# A nanobody against a bacterial Dabb family protein

Target, a Dabb family protein from bacteria: MIYHQVRLALRPDAPADQVQHVLGLMRELGDKLDVVEYHLVGRDLSDDFEYGAIYALKDVDAYRTYMYDPLHRQIDSLGLPLVANMTSHDLTDDPDPEIDAKIAQVHSDRFTDHPELLDLVGGLGSYEGSGVPDGDAPKSA

Starting nanobody, numbered sequentially rather than by an antibody scheme: QVQLVESGGGLVQVGGSLRLSCVVSGSINVLLKVGWYRQAPGKRREMVADIFIGGNANYAGSVKGRFTISRDNAKKTSYLQMNNVKPEDTGVYYCRLNFFGTYWGQGTQVTVSS

Here is the predicted structure of the unmutated complex.
Amino acid sequence: MIYHQVRLALRPDAPADQVQHVLGLMRELGDKLDVVEYHLVGRDLSDDFEYGAIYALKDVDAYRTYMYDPLHRQIDSLGLPLVANMTSHDLTDDPDPEIDAKIAQVHSDRFTDHPELLDLVGGLGSYEGSGVPDGDAPKSA
Amino acid sequence: QVQLVESGGGLVQVGGSLRLSCVVSGSINVLLKVGWYRQAPGKRREMVADIFIGGNANYAGSVKGRFTISRDNAKKTSYLQMNNVKPEDTGVYYCRLNFFGTYWGQGTQVTVSS
Repeated sequence: MIYHQVRLALRPDAPADQVQHVLGLMRELGDKLDVVEYHLVGRDLSDDFEYGAIYALKDVDAYRTYMYDPLHRQIDSLGLPLVANMTSHDLTDDPDPEIDAKIAQVHSDRFTDHPELLDLVGGLGSYEGSGVPDGDAPKSA
Repeated sequence: QVQLVESGGGLVQVGGSLRLSCVVSGSINVLLKVGWYRQAPGKRREMVADIFIGGNANYAGSVKGRFTISRDNAKKTSYLQMNNVKPEDTGVYYCRLNFFGTYWGQGTQVTVSS
């Protein structure tokens, strides 16, 4: 299983109706796709983020199907302009020692296939990705 | 599959300047966040600077105002300009890439001599 998690901090000027529309699309994506075994789209109860989502995916093939769905791309196009900061975190119990490289390859392929995503992600103030620790050094603020 | 290659390390006099480069090659085509870390003998590896794909940069307090991190997305390269170097800047400098995973270079030695 791969549990794909996102945490979202909105821009101060993000229109509330557009935010609720995108959250609705995120729920619809979880309902639509058979490869999503569980999903949650809701409030993040931290001081730093406002909303988040979890999508449970069986394996890397399911992860790729989820990432490549046209609705996921629509969510990116409508949603990323509303976001100031986000995190993307994958948690897994899969014993494959190369699963992190395979997940990274899904994202690399997706940026190659849809280069407009580069501009959308570049508009974020920050984007913390991966389920891999930063090593021994602290992150900068 | 993914390689980070540091270059530009060496011997530099106190108060001098040095420019480090990190070239990313392989299957990753987007440098989401690139950073520079350093390790002095007997010390833990510490963050020096990082830069997000959108251009926001962060610095350790000990190097702020002296070092500048930059990036060239087309060349998949990060640069660390080290100005007014001090003996405490001596160490092995590692490039780090964050892209749905963490990747490290092998490091390049910087030695500041008086």

Every structure and binding outcome here is a computer prediction, not a measurement.

## The CDR1 and CDR2 contacts

What does N29Y do in CDR1? The variant underperforms the starting design in silico. Binder Asn29 hydrogen-bonds to Ser108 and Thr112 on a target helix, whereas tyrosine leaves the model without a reliable binding arrangement. A large ring probably cannot reproduce the short reach of the amide.

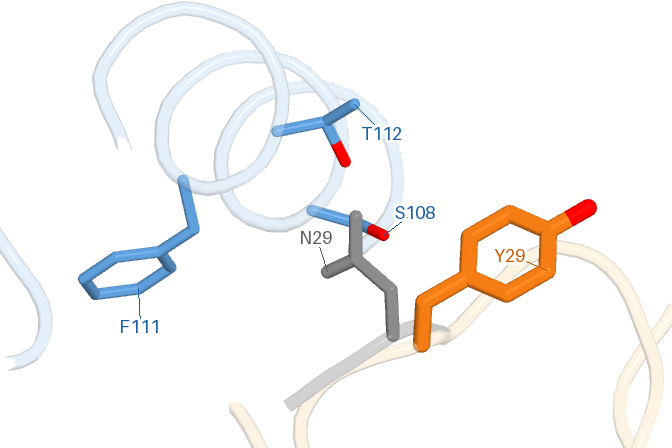
N29Y beside target Ser108, Phe111 and Thr112, with the old side chain gray, the new one orange and target residues blue. In every panel, a dashed line is a polar contact in that particular model; the text follows the consensus of the predictions, so the two can differ.

How does F52I + N56A + F99H fare? The calculation strongly disfavors it. In CDR2, Phe52 rests against target Leu124, Ser126 and Tyr127, and Asn56 hydrogen-bonds to the backbone of target Gly125. In CDR3, Phe99 lies along target Ala104, His107, Ser108 and Phe111. The swaps remove hydrophobic surface and an amide together, and no dependable complex emerges. The blame cannot be divided among them.

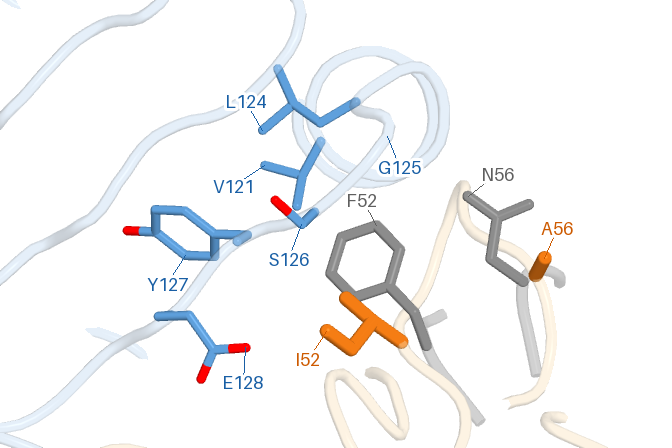
F52I + N56A laid onto the earlier design's pose, near target Leu124, Gly125, Ser126 and Tyr127.

## CDR3 and the target's C-terminal loop

What happens with N98M? It outperforms the starting design in silico and becomes the current lead. Binder Asn98 only grazes target Gly129, but methionine settles against target Val132. The binder also repositions, bringing its Ile28 onto target Ala104. A flexible, nonpolar side chain seems to suit the valine better than a short amide does.

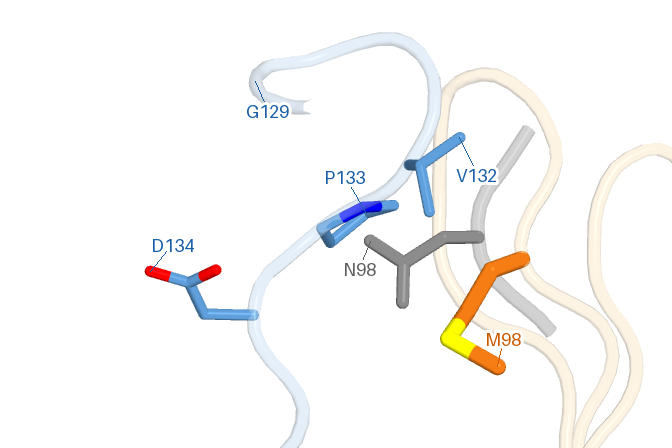
N98M with target Gly129, Val132, Pro133 and Asp134.

And G101S, further along CDR3? This swap is disfavored by the calculation. Binder Gly101 makes a backbone-to-backbone hydrogen bond with target Ser130, while serine merely brushes target Asp100 and Gly131. The binder moves, and its Phe52 leaves target Gly122. Glycine may permit a loop shape that a side chain hinders.

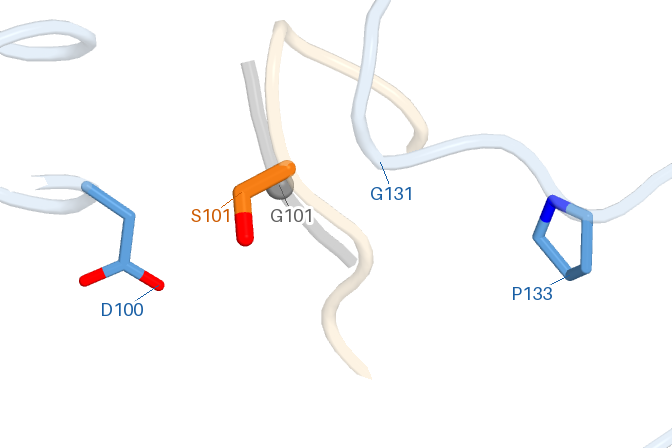
G101S with target Asp100, Gly131 and Pro133.

## The helix face and its surroundings

What comes of S27L + R96N? The pair underperforms the current lead in silico. In CDR1, Leu27 trades serine's hydrogen bond to target Gln105 for packing against it, and makes a backbone hydrogen bond to target Ser108. In CDR3, Arg96 skims target Pro133 and Asp134, while asparagine finds no lasting partner. The binder shifts and its Phe100 gains contact with target Phe111, but the new packing apparently does not compensate.

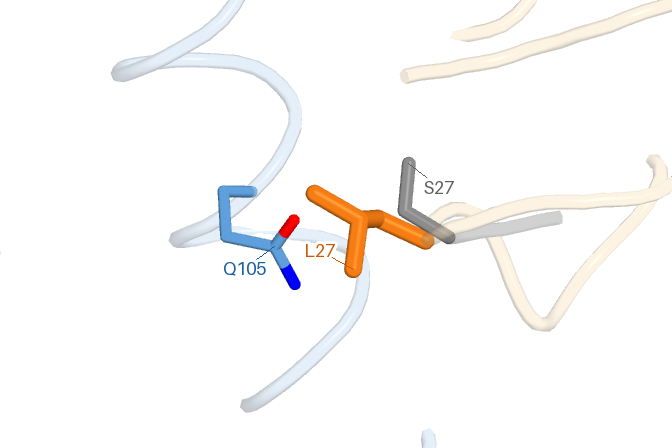
S27L next to target Gln105.

How does the model respond to K33Y + G54Y? It heavily disfavors the variant. Lys33 in CDR1 has no consistent target contact in the current lead, and Gly54 in CDR2 only grazes target Gly122. With both tyrosines, the placement of the binder becomes uncertain. Lost contacts explain little here, though the rings might crowd the interface or distort the loops.

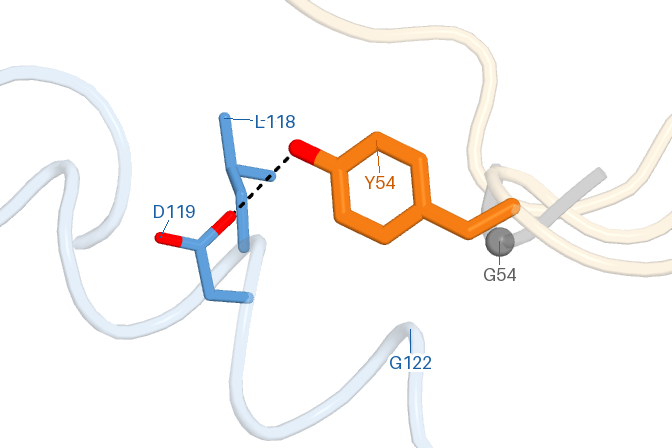
G54Y near target Leu118, Asp119 and Gly122.

What about N29Y + F100N? In silico, this combination underperforms by a wide margin. Binder Asn29 hydrogen-bonds to target Ser108 and Thr112, and Phe100 nestles against target Ala104, His107 and Tyr127. The variant has no trustworthy docked position. It repeats a swap already disfavored and also removes an aromatic ring, so either could contribute.

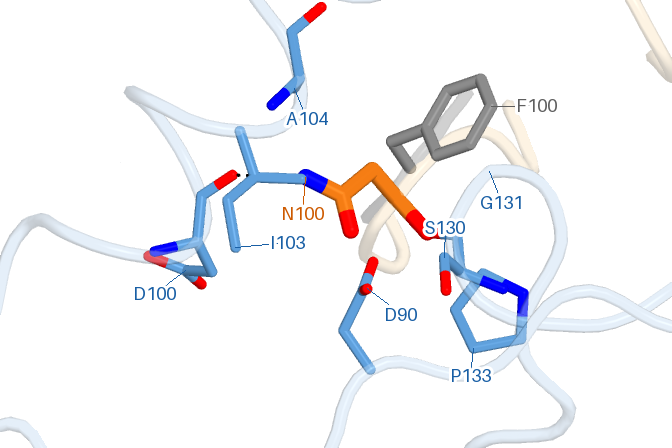
F100N amid target Asp90, Ile103, Ala104, Ser130 and Gly131.

How does S27L behave alone? It is strongly disfavored by the calculation. Leucine cannot make the side-chain hydrogen bond that binder Ser27 forms with target Gln105, and the model cannot place the variant with confidence. Both Leu27 variants lag, suggesting that a hydroxyl is useful here. The contacts do not explain why the version with R96N suffers less.

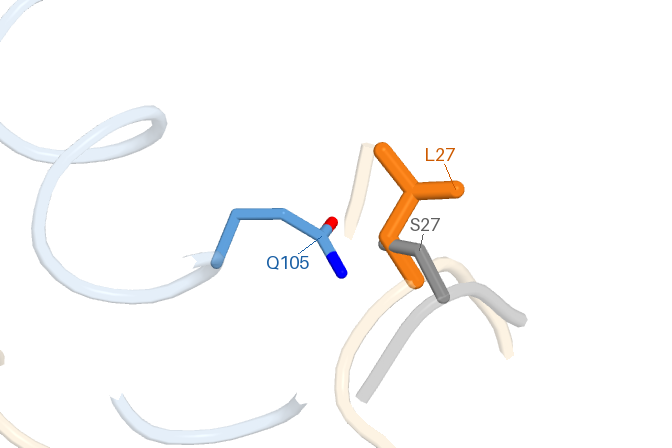
S27L alone, with target Gln105.

What is the effect of L32Q + R96Y? The variant greatly underperforms in silico. Leu32 in CDR1 leans on target Tyr127, while Arg96 lightly meets target Pro133 and Asp134. After the swaps, no convincing complex is predicted. Making a hydrophobic contact polar is a plausible cost, but so is losing a positive charge near an aspartate.

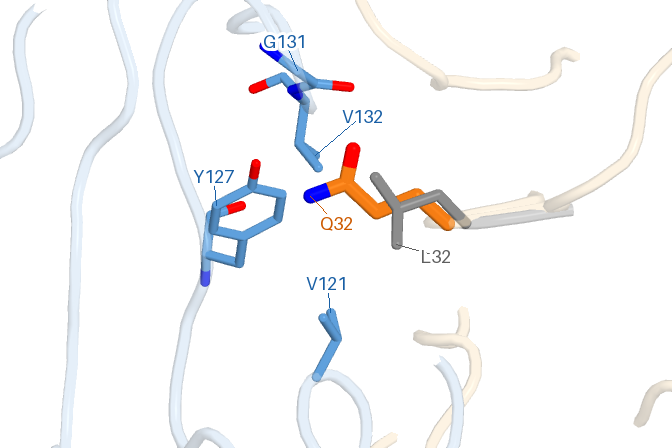
L32Q laid onto the earlier design's pose, near target Val121, Tyr127, Gly131 and Val132.

Where does R96P + F99V lead? The calculation disfavors it sharply. Pro96 only skims target Pro133. Val99 gives up phenylalanine's packing on target Ala104, His107, Ser108 and Phe111, and instead forms backbone hydrogen bonds with target Ser130 and Gly131. The binder resettles, with Ile28 and Val30 making new helix contacts. These seem a poor exchange for the ring, although proline could also be straining CDR3.

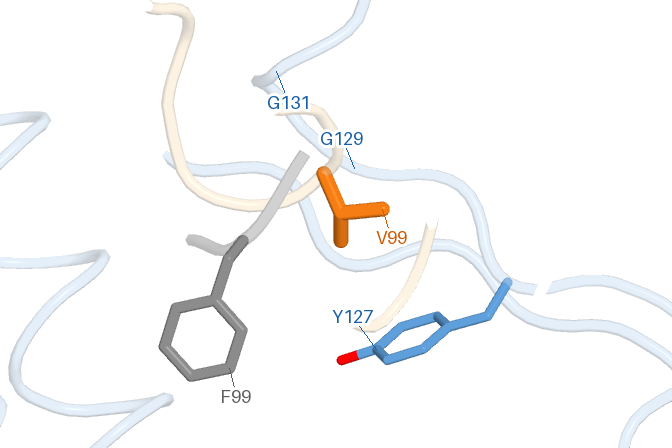
F99V with the old binder laid onto the new pose, near target Tyr127, Gly129 and Gly131.

What does F100N do by itself? It underperforms the current lead severely in silico. Binder Phe100 spans target Ala104 and His107 on the helix and Tyr127 on a strand, and with asparagine the binding arrangement is no longer well defined. This isolates position 100, where a small polar group appears unable to replace a broad ring.

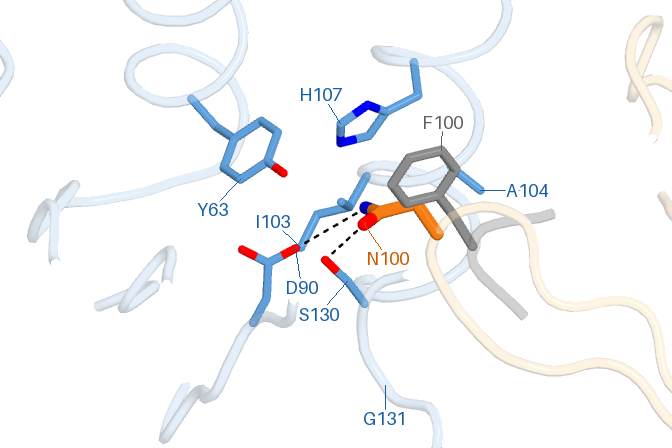
F100N alone, among target Tyr63, Ile103, Ala104, His107 and Gly131.

## Between the helices and the loop

How does V30H + F100W compare? The calculation favors it by a large margin, and both swaps pass into the current lead. In CDR1, His30 keeps valine's packing on target Phe111 and Leu118 and extends it to Ser108 and Thr112. It also hydrogen-bonds to the backbone of those last two and to the Thr112 side chain.

Binder Trp100 retains target Ala104 and His107, leaves Tyr127, and reaches Ile103, Phe111, Ser130 and Gly131. It hydrogen-bonds to His107 and, backbone to backbone, to Gly131. Some binder contacts lapse: Asn29 with target Ser108, Leu32 with Tyr127, and Phe99 with Ala104. Both new rings combine packing with polar bonding, which may explain the gain, but neither can claim it alone.

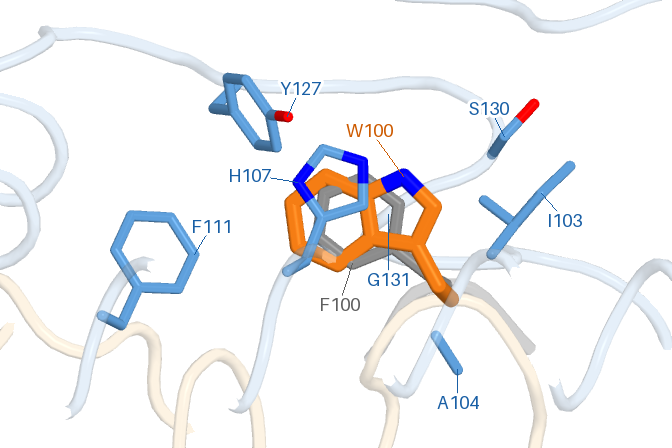
F100W with target Ile103, Ala104, His107, Phe111, Tyr127, Ser130 and Gly131.

What follows from S27T + I53V + T102S? This variant outperforms the current lead in silico and takes its place, with all three swaps retained. Thr27 preserves serine's hydrogen bonds to target Gln105 and Ser108. Val53 in CDR2 sits on target Leu118 as isoleucine did, and Ser102 in CDR3 grazes target Pro133 as threonine did. The unchanged contacts do not explain the improvement.

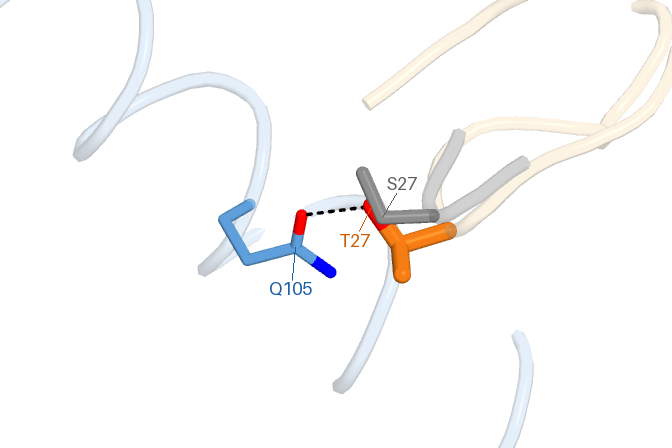
S27T beside target Gln105.

What does L32P bring to CDR1? It is heavily disfavored by the calculation. Binder Leu32 now packs against target Gly131 and Val132, whereas proline only brushes Leu118 and Val132. His30 also loses target Leu118. Phe99 regains target Ala104, and Trp100 adds hydrogen bonds to target Asp90 and Ser130, but these do not rescue the variant. Proline's short reach and rigid backbone probably both matter.

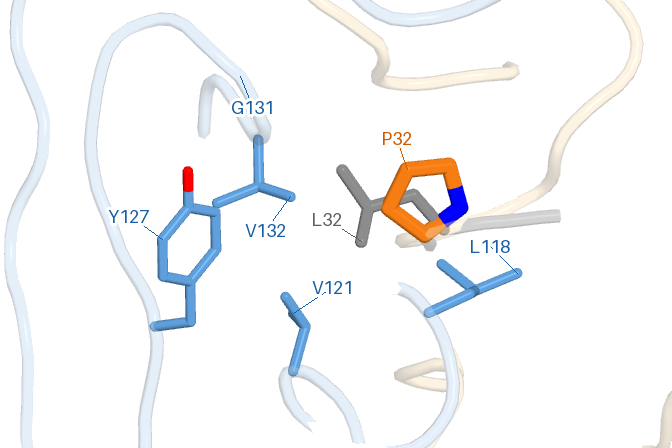
L32P with target Leu118, Val121, Tyr127, Gly131 and Val132.

How does H30V + V53L + W100Y turn out? In silico, it underperforms by a long way. Val30 loses histidine's hydrogen bonds and hardly reaches target Phe111 and Leu118. Leu53 spreads onto target Val121 and Gly122. Tyr100 hydrogen-bonds to target Tyr127 but gives up packing on Ile103, Phe111 and Ser130, along with the hydrogen bond to His107. The losses at binder positions 30 and 100 seem to outweigh the gains.

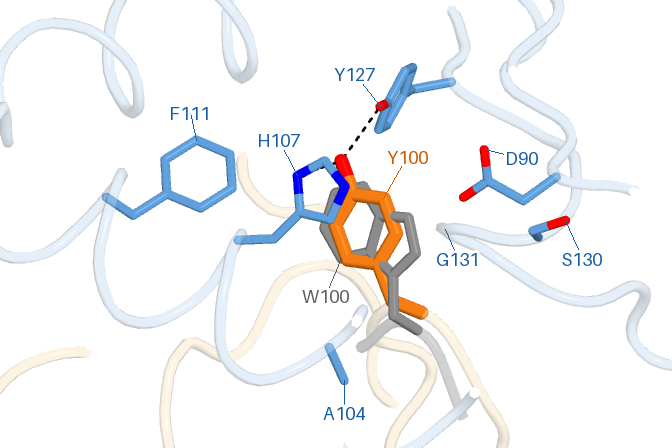
W100Y with target Asp90, Ala104, His107, Phe111, Tyr127 and Gly131.

What if V53I + W100F + S102T restores three starting residues? The calculation strongly disfavors the result. Ile53 and Thr102 touch the same target residues as before. Phe100 regains target Tyr127 but loses Ile103, Phe111, Ser130 and the hydrogen bond to His107, while binder Leu32 moves from target Gly131 to Tyr127. Tryptophan's loss is the likeliest cause, since His30 is still present, though the other swaps may contribute.

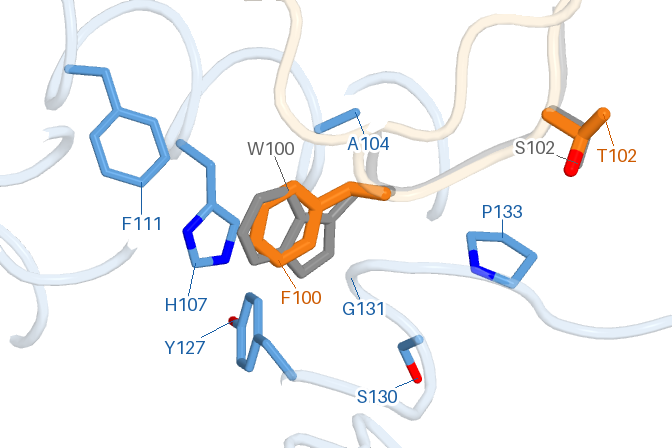
W100F + S102T with target Ala104, His107, Phe111, Tyr127, Gly131 and Pro133.

What does G101L change? It underperforms the current lead in silico. Binder Gly101 now has only faint contact with target Ser130 and Pro133, and leucine packs against target Asp100 and Ala101. Binder Ile28 and Leu32 find new partners, but His30 loses target Leu118 and Leu32 loses Gly131. As with serine, a side chain here may disturb the loop's fit.

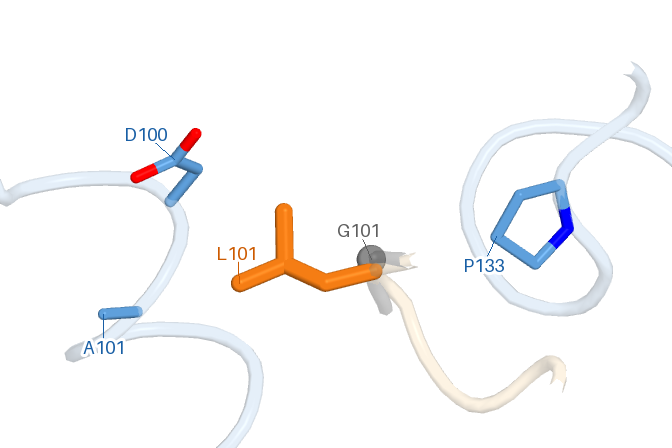
G101L with target Asp100, Ala101 and Pro133.

And L32V + G54S + W100Y? This set is disfavored by a large margin in the calculation. Val32 replaces leucine's packing with glancing contacts, while Ser54 rests on target Gly122. Tyr100 hydrogen-bonds to target His107 and Tyr127, yet covers less of the site than tryptophan. Binder Phe52 slides from target Gly122 to Leu124, and His30 loses target Leu118. Thinner packing is a plausible cause, but no swap is isolated.

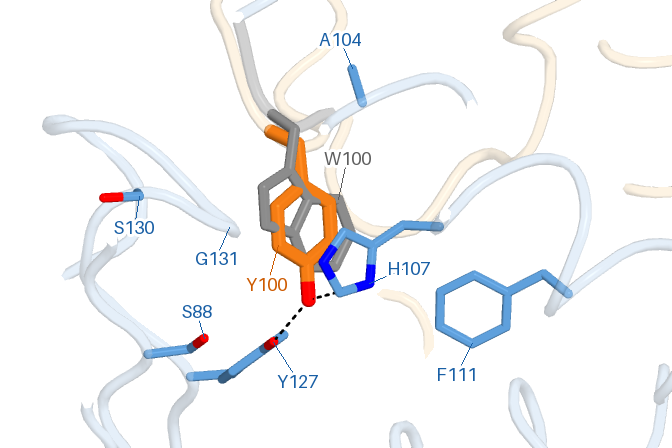
W100Y with target Ser88, Ala104, His107, Phe111, Tyr127 and Gly131.

## The interface as a whole

The best design overall carries S27T + V30H + I53V + N98M + F100W + T102S. It far outperforms the starting nanobody in silico, and its interface is predicted with confidence.

Final sequence: QVQLVESGGGLVQVGGSLRLSCVVSGTINHLLKVGWYRQAPGKRREMVADIFVGGNANYAGSVKGRFTISRDNAKKTSYLQMNNVKPEDTGVYYCRLMFWGSYWGQGTQVTVSS

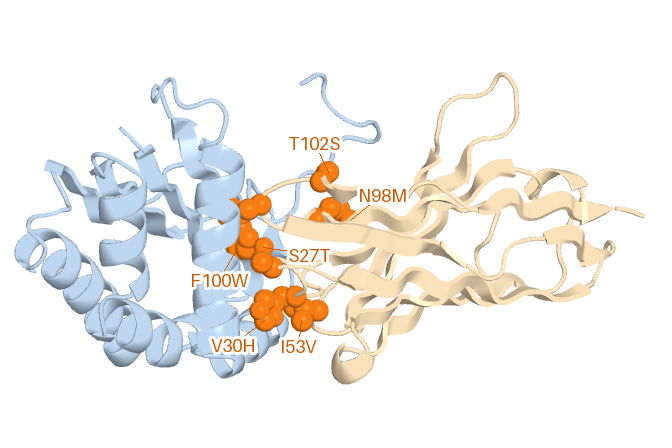
The final complex, with the target pale blue, the binder pale orange and side chains that differ from the start as orange spheres.

The predictions favor a binder that bridges the target's helical surface, from Ile103 to Leu118, and its loop around Gly131 and Val132. Binder position 100 appears central and suits a large aromatic. Tryptophan packs on both regions and hydrogen-bonds to target His107, and every variant that removes it falls well behind, although always with other swaps. Beside it, Phe99 supplies a ring against target His107, Ser108 and Phe111, and Met98 offers a nonpolar chain to Val132 and Pro133.

In CDR1, the predictions favor a small hydroxyl side chain at 27 for target Gln105, and asparagine over tyrosine at 29. The best design has histidine at 30, both packing and hydrogen-bonding around target Thr112, and leucine at 32 to reach the loop. In CDR2, Phe52 and Val53 provide hydrophobic cover for target Leu118, Val121 and Tyr127.

The clearest things to avoid, according to the calculation, are leucine at binder position 27, tyrosine at 29, proline at 32, asparagine at 100, and serine or leucine in place of Gly101. Variants that replace Phe52, Gly54, Arg96 or Phe99 are also disfavored, but that evidence comes only from combined swaps.